The target is the flagellar basal body rod protein FlgB from Gammaproteobacteria.

Target sequence: MIEDIGGITSKLVSLALDVASQRQQVIANNIANAQTANFAPQRVRFETLLDDVLTHSVQPNDEEPMAERLGRIRERLQAGELIEASGDNEVKLDLEMARLAENVLRYRALLEGMSKRGSVIKLAITEGK

Starting binder sequence: MRRLRRLADRLRRYAERGNPLAAVGWTLVGGAADDLDDRDPPDPRDVRRAERIARRFLAEVEA

Co-folded model of the target and the binder:
């Protein structure tokens, strides 16, 4: 998006899209390796992600712009720093498949929400021609 | 855990109606709830943290 009219909401949607995309890749890889010897399934570290979001979203005096903090969280995610071994010894295929389906629904909901905001932004840009 | 799932379900319902902030909350809180369900037992501090974030998202969505 050229302009961030909603500010933090647009940055949060972008972060959540990255999270859902990374989670989808992790789950798909777990499923693909369900029968691979010595494969340890992986997960997204949601507890760290939430801690970063909570700490900054509830701080009343914030010296760093939220947009920059969300950007750093996204960079860590894209660098794979929030991916870790799940602690399981094997892939639980039925569970992974259910989680993948849920993640697809969440991803679609994010795209729908972004599309509605994008339509508002498009109209403003088109009228400004 | 039941409370966290209920909060995540509330976010889901708003997200399914196209609310972008609710979709963010559902993605983050729902993912956390999934991970905490897989632990035995989940750390109560992590559960409370996820509940706080869910409530913050719901407050903004419902305001």
């Amino acid at each position: 998006m050229i302009e961030d009219i909603g500010g933090i909401t647009s940055k949060l949607v972008s972060l959540a899209l990255d999270v859902a995309s990374q989670r989808q890749q992790v789950i798909a890889n777990n499923i693909a390796n369900a029968q691979t010897a010595n494969f340890a399934p992986q997960r997204v570290r949601f507890e760290t992600l939430l801690d970063d979001v909570l700490t900054h979203s509830v701080q009343p005096n914030d010296e760093e712009p939220m947009a920059e903090r969300l950007g750093r969280i996204r960079e860590r995610l894209q660098a794979g720093e929030l991916i870790e071994a799940s602690g399981d010894n094997e892939v639980k295929l039925d569970l992974e498949m259910a989680r993948l389906a849920e993640n697809v629904l969440r991803y679609r909901a994010l795209l729908e929400g972004m599309s509605k905001r994008g339509s508002v932004i498009k109209l403003a840009i088109t009228e400004g021609k | 855990m039941r409370r966290l799932r209920r909060l995540a379900d509330r976010l889901r319902r708003y997200a399914e109606r196209g609310n972008p902030l609710a979709a963010v909350g559902w993605t983050l809180v729902g993912g956390a709830a999934d991970d905490l369900d897989d632990r035995d037992p989940p750390d109560p501090r992590d559960v409370r943290r996820a509940e706080r974030i869910a409530r913050r998202f719901l407050a903004e969505v419902e305001a």

All structures and binding effects described here are computed predictions, not measurements.

Round 1. Binder G31, in helix 2, grazes target R23, F46 and R106, while loop residue R39 pairs with target E47 near the like-charged R43. What does G31A/R39K do to the starting design, our baseline?

Prediction: A large loss, so the baseline stays. A31 presses on target R23 and F46, K39 lacks the E47 pairing, and binder D34 loses its salt bridge to target R99. Even a methyl group may crowd position 31, though either mutation could be responsible.

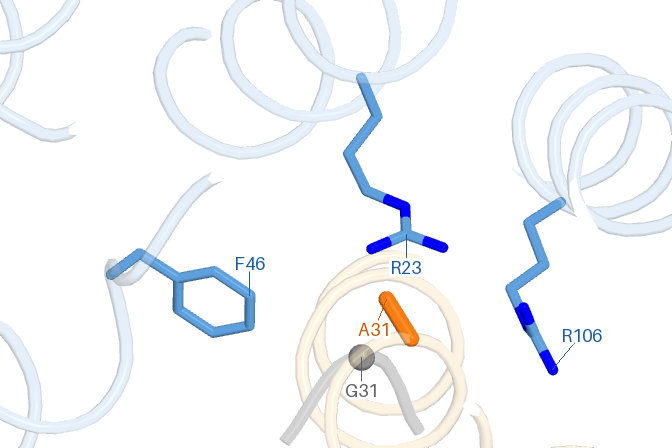
G31A beside target R23, F46 and R106, with the old side chain gray, the new one orange and target residues blue. The close-ups each come from a single predicted structure, whose polar contacts are dashed; only those that persist from model to model count as bonds in the text.

Round 2. Binder D38, in helix 2, rests on target L95 and forms a salt bridge with R99. How does D38F fare?

Prediction: Binding suffers a loss. F38 lies against both residues, but the binder shifts and its D34 separates from target R23. The ring may be too bulky to fit without disturbing its neighbors.

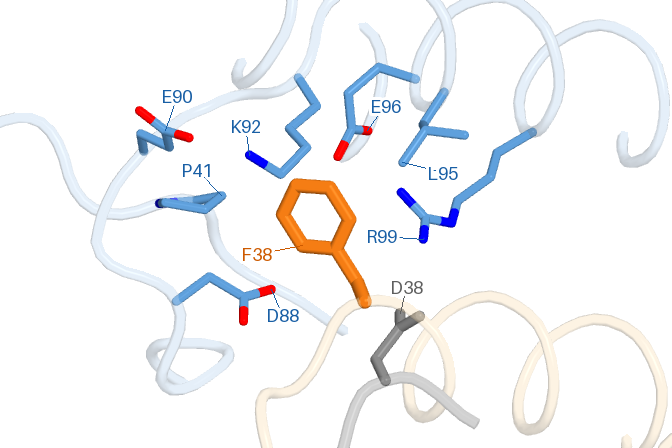
D38F with target residues including K92, L95 and R99.

Round 3. Binder L28 touches target V19 and L49, A32 touches F46, D38 meets L95 and R99, and I53 in helix 3 touches L50 and L54. What follows from L28W/A32M/D38V/I53S?

Prediction: The combination brings a loss. W28 spreads over a hydrophobic surface from target L12 to V53 and M32 reaches E47 and L50, while V38 keeps only L95 and S53 only L50. Binder T27 leaves target A16, so the larger side chains may be prying helix 2 away.

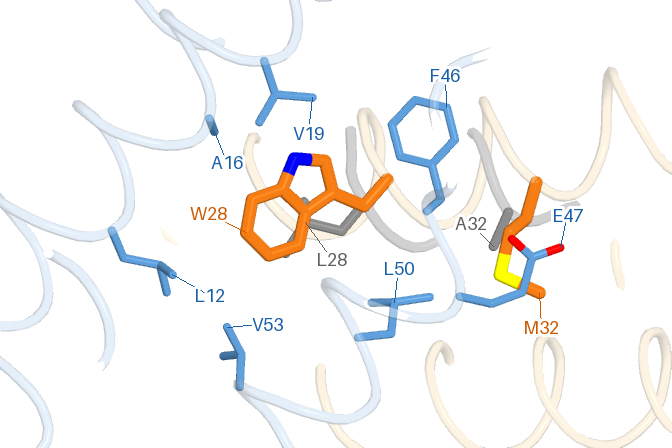
L28W and A32M among target L12, A16, V19, F46 and L50.

Round 4. Binder P20, at the start of helix 2, sits against target T9, G113 and R117, and D46 in helix 3 brushes target E47. What about P20A/D46R?

Prediction: A gain, and this becomes the baseline. A20 retains G113 and R117, R46 forms a salt bridge with E47, and binder D35 hydrogen-bonds to the backbone of target F46. Replacing a like charge with an opposite one plausibly helps, but the alanine may contribute too.

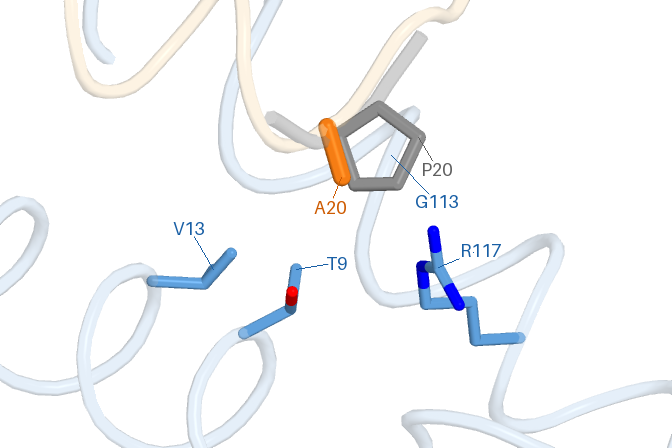
P20A with target T9, V13, G113 and R117.

Round 5. Binder R17, in helix 1, now only skims target K116. Does R17Q matter?

Prediction: Essentially no change, and the baseline is kept. Q17 makes a backbone hydrogen bond with K116, an interaction that probably needs no particular side chain.

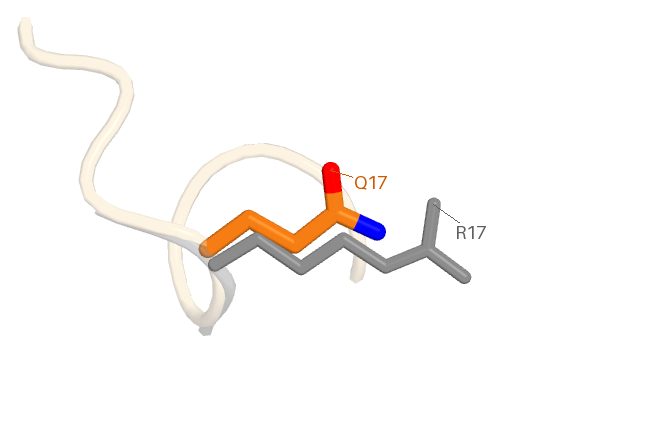
R17Q, with no target residue close enough to draw.

Round 6. Binder A15 in helix 1 is just within reach of target A109, L28 touches V19, G31 grazes R23, F46 and R106, and F57 in helix 3 rests on L54. What comes of A15Q/L28V/G31L/F57M?

Prediction: The loss is large, with no reliable bound arrangement to inspect. Crowding at position 31 would agree with round 1, but the other mutations cannot be cleared.

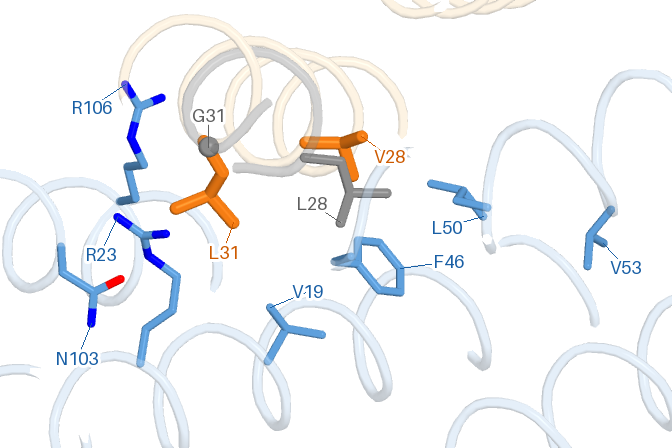
L28V and G31L near target V19, R23, F46 and R106.

Round 7. Binder L21, early in helix 2, makes slight contact with target L12. What is the effect of L21V?

Prediction: Binding holds level, and leucine stays. V21 brushes target T9 instead, suggesting that this position lies at the fringe of the interface.

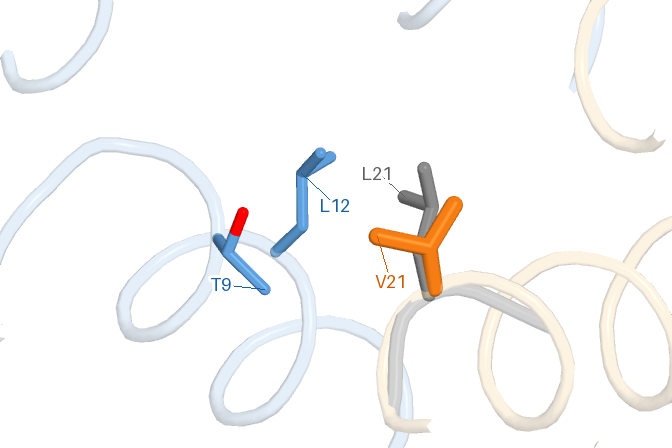
L21V beside target T9 and L12.

Round 8. Binder A15 skims target A109, and D38 now forms salt bridges with target R43 and R99. How does A15L/D38N turn out?

Prediction: A large loss. L15 finds no lasting partner, N38 touches only target L95, and the binder moves, pulling its A20 and A23 off target G113, A109 and L110. Leucine may disrupt the seating of that end of helix 2, although its effect is mixed with the removal of a charge.

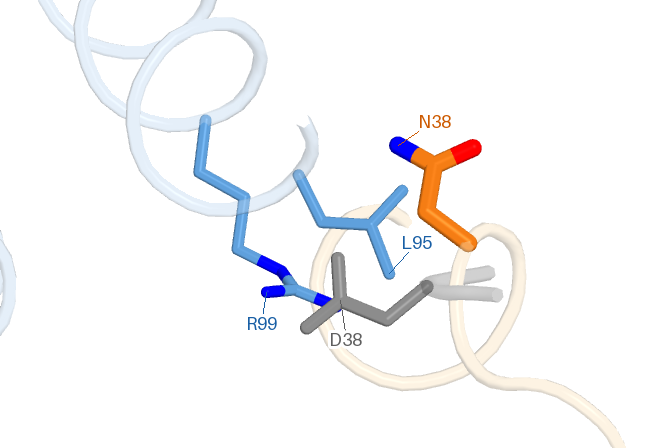
D38N near target L95 and R99, with the old binder overlaid on the new pose.

Round 9. Binder loop residue G18 grazes target E112, G113 and K116. Binder D38 pairs with target R43 and R99, R39 lies near K92, and R46 pairs with E47. What happens with G18I/D38Q/R39Q/R46H?

Prediction: Binding takes a large loss, and no dependable pose emerges. Isoleucine might strain a turn suited to glycine, and charged partners are removed as well, so the cause remains open.

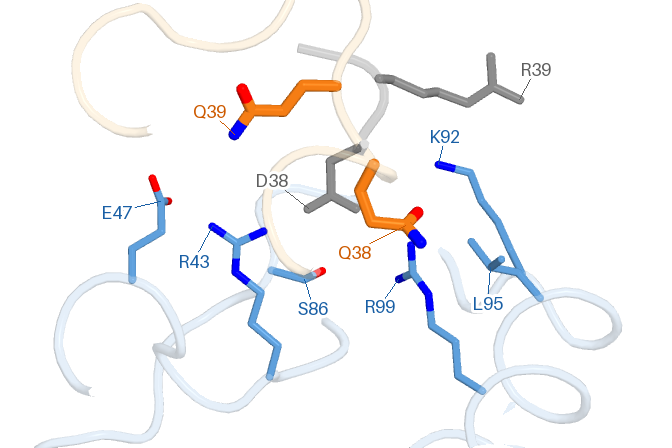
D38Q and R39Q near target R43, K92, L95 and R99, with the variant overlaid on the baseline pose.

Round 10. Binder T27, in the middle of helix 2, touches target L110. Binder R39 is near target K92, while R46 and R49 pair with target E47 and D51. Where does T27W/R39W/R46H/R49H lead?

Prediction: To a large loss, without a trustworthy placement of the binder. Tryptophan may not fit the enclosed space at position 27, though giving up the helix 3 arginines could also matter.

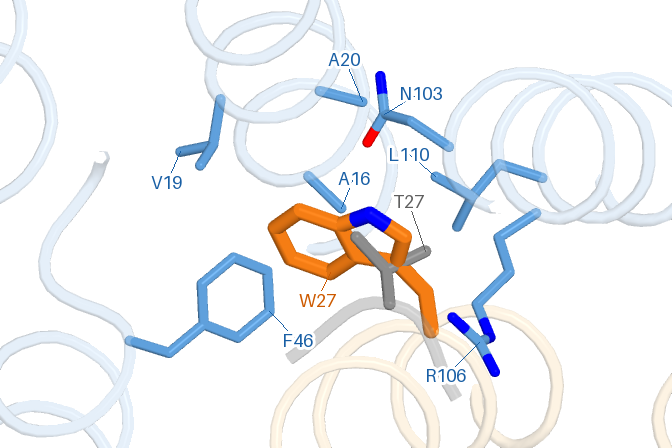
T27W among target A16, V19, F46, R106 and L110.

Round 11. Binder D38 still pairs with target R43 and R99. What does D38V do alone?

Prediction: No appreciable change, so aspartate remains. V38 only brushes target D88 and R99. The salt bridges appear dispensable here, which points toward bulk as the problem in round 2 and casts more suspicion on A15L in round 8.

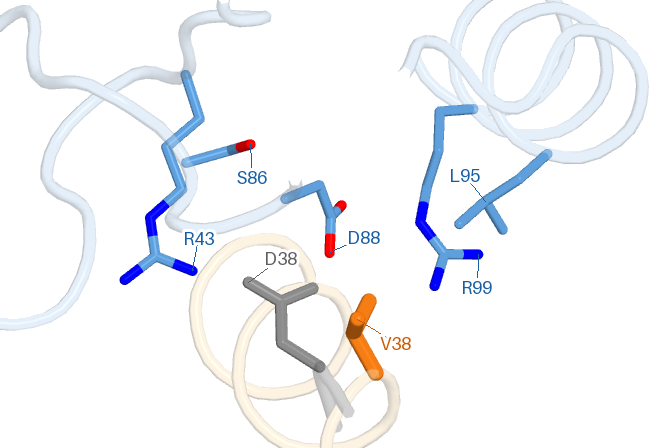
D38V with target R43, D88, L95 and R99.

Round 12. Binder R39 sits near the similarly positive target K92. How does the charge reversal R39E play out?

Prediction: Neither gain nor loss, and the baseline stands. E39 has no consistent partner, and binder D38 lets go of target R43. Charge at this loop position seems to count for little.

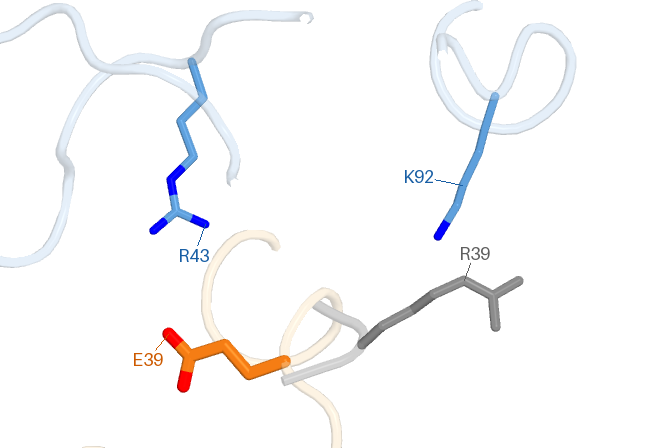
R39E near target R43 and K92.

Round 13. Binder R17 lightly touches target K116. What does R17H bring?

Prediction: Binding is about the same, and arginine is retained. Like glutamine, histidine makes a backbone hydrogen bond with K116, reinforcing the impression of a tolerant position.

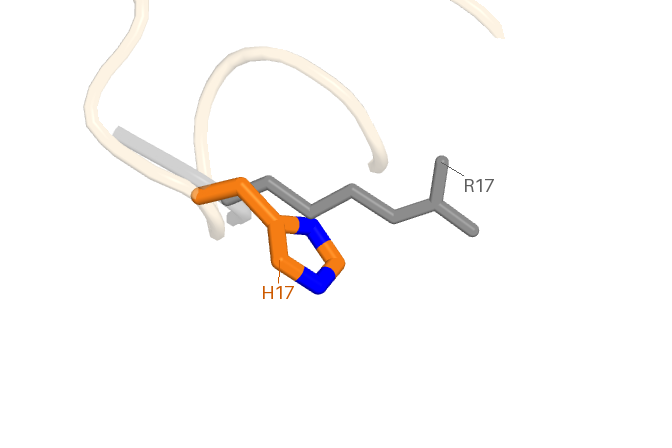
R17H, with no target residue near enough to show.

Round 14. In helix 2, binder D34 pairs with target R23 and R106 and contacts R99, while D35 pairs with R43 and touches F46. Binder R39 is near target K92, and R46 pairs with E47. What results from D34W/D35W/R39E/R46L?

Prediction: A large loss. W34 lies on target R23 and R99, W35 covers R43, R45, F46 and E47, E39 pairs with R43, and L46 touches E47. Since R39E alone was neutral, the likeliest cost is replacing the aspartates with bulky rings that cannot offset the target's arginines, though R46L may add to it.

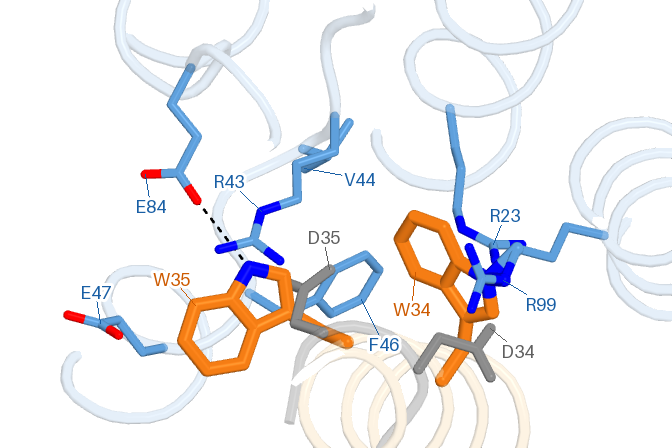
D34W and D35W with target R23, R43, F46, E47 and R99.

Round 15. Binder I53 lies against target L50, L54 and T55. How does I53S do by itself?

Prediction: It yields a gain and becomes the baseline. S53 touches only target L50, which binder V29 now also reaches. A smaller side chain may let the helices settle around that leucine. The loss in round 3 therefore probably came from the accompanying mutations.

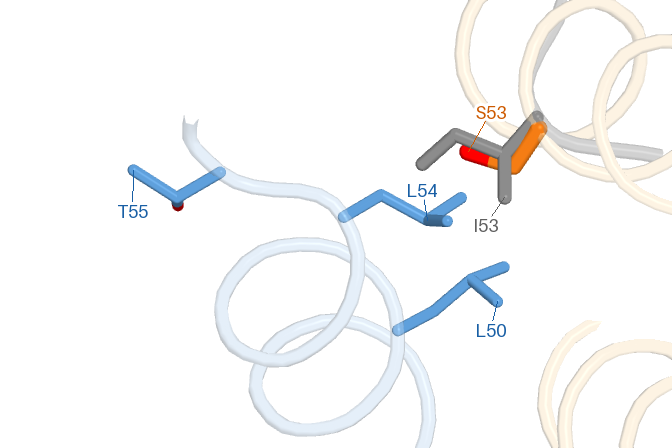
I53S beside target L50, L54 and T55.

Round 16. Binder A15 has only glancing contact with target A109. What is the outcome of A15P?

Prediction: A loss. P15 makes no lasting contact, and the interface offers little explanation. Proline may distort the end of helix 1, and the losses accompanying glutamine and leucine also fit a position best suited to alanine.

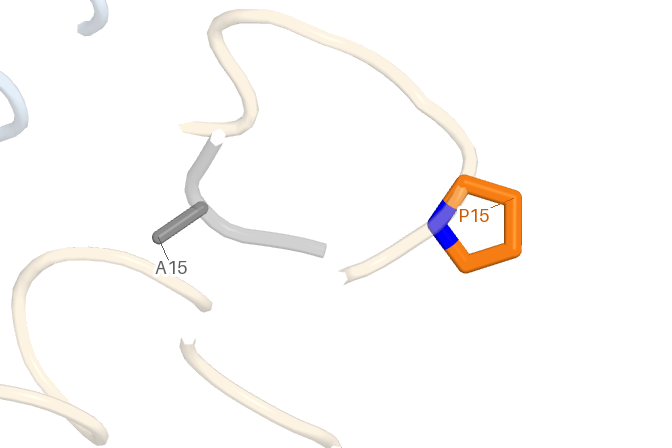
A15P, with the old binder overlaid on the new pose and no target residue close enough to draw.

Round 17. Binder L28 touches target L50 and V53, L36 in helix 2 touches E47, R46 pairs with E47 near R43, and S53 touches L50. What do we get from L28F/L36F/R46Q/S53V?

Prediction: This set produces a loss. F28 reaches target L15, A16, V19 and L54, F36 hardly meets E47, Q46 rests on it, and V53 adds target L54. Binder V29 loses target L50, so added bulk at 28 or 53 may undo the fit reached in round 15.

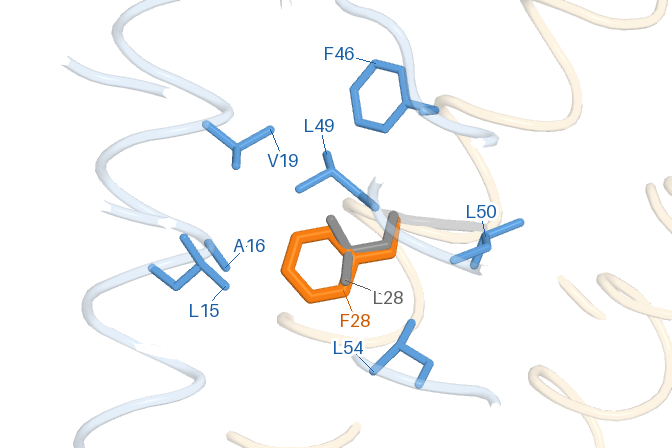
L28F among target L15, A16, V19, L50 and L54.

Round 18. In helix 1, binder R5 lies near the like-charged target R106 and A8 has no regular partner. Binder R39 has none either, and R46 pairs with target E47 near R43. What is the effect of R5D/A8V/R39Q/R46A?

Prediction: A gain, giving a new baseline. D5 and V8 make no lasting contacts, Q39 brushes target R43, and A46 brushes E47, which binder R49 now pairs with. Less positive charge near the target's arginines may help, though no mutation can be credited alone. The R46 salt bridge is evidently not essential.

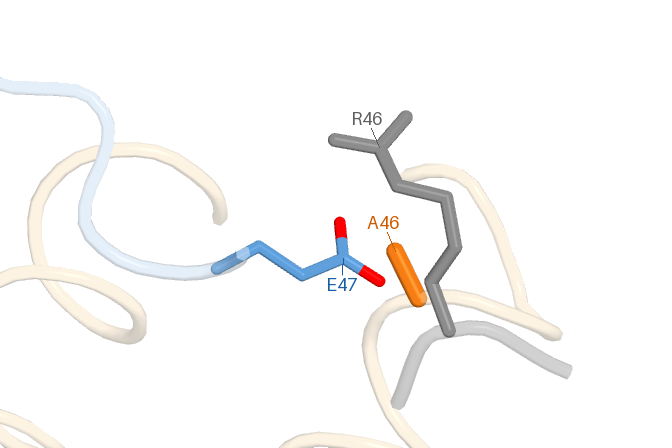
R46A beside target E47.

This design is the best overall, with a large predicted gain over the start and a confidently modelled interface. It carries R5D/A8V/P20A/R39Q/D46A/I53S.

Final binder sequence: MRRLDRLVDRLRRYAERGNALAAVGWTLVGGAADDLDDQDPPDPRAVRRAERSARRFLAEVEA

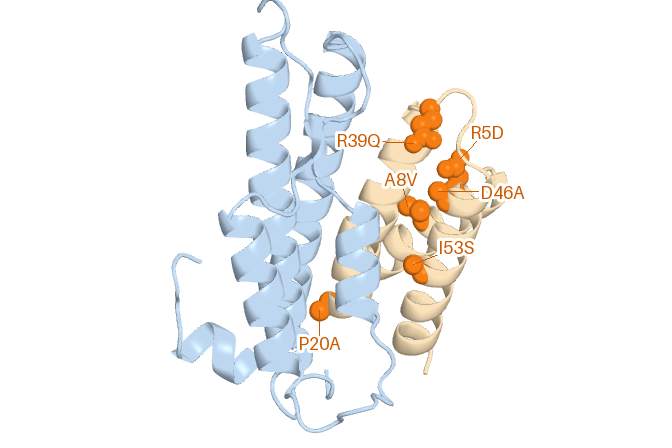
The final complex, with the target pale blue, the binder pale orange and side chains that differ from the start as orange spheres.

The predictions favor a binder whose helix 2 lays small and medium side chains along the target's hydrophobic surface. Binder A20, A23, V24, T27, L28 and V29 cover target G113, A109, L110, L12, V13, A16, V19 and L50, while W26 supplies a large ring against L105, R106 and A109. Several of these positions are never varied, so their support comes from contacts alone.

Farther along, the predictions favor acidic residues: binder D34 facing target R23, R99 and R106, and D35 facing R43. Position 38 accepts aspartate or valine but fares worse with phenylalanine. In helix 3, a small serine at 53 is preferred beside target L50, binder R56 and F57 cover target L54, and R49 pairs with target E47. Binder positions 17, 21 and 39 tolerate the single substitutions tried.

The predictions disfavor proline at binder position 15 and, less certainly because the mutations come in groups, anything larger than glycine at 31, aromatic rings at 27 and 28, and tryptophans at 34 and 35. On this target, close fit and matched charge appear to matter more than additional contact.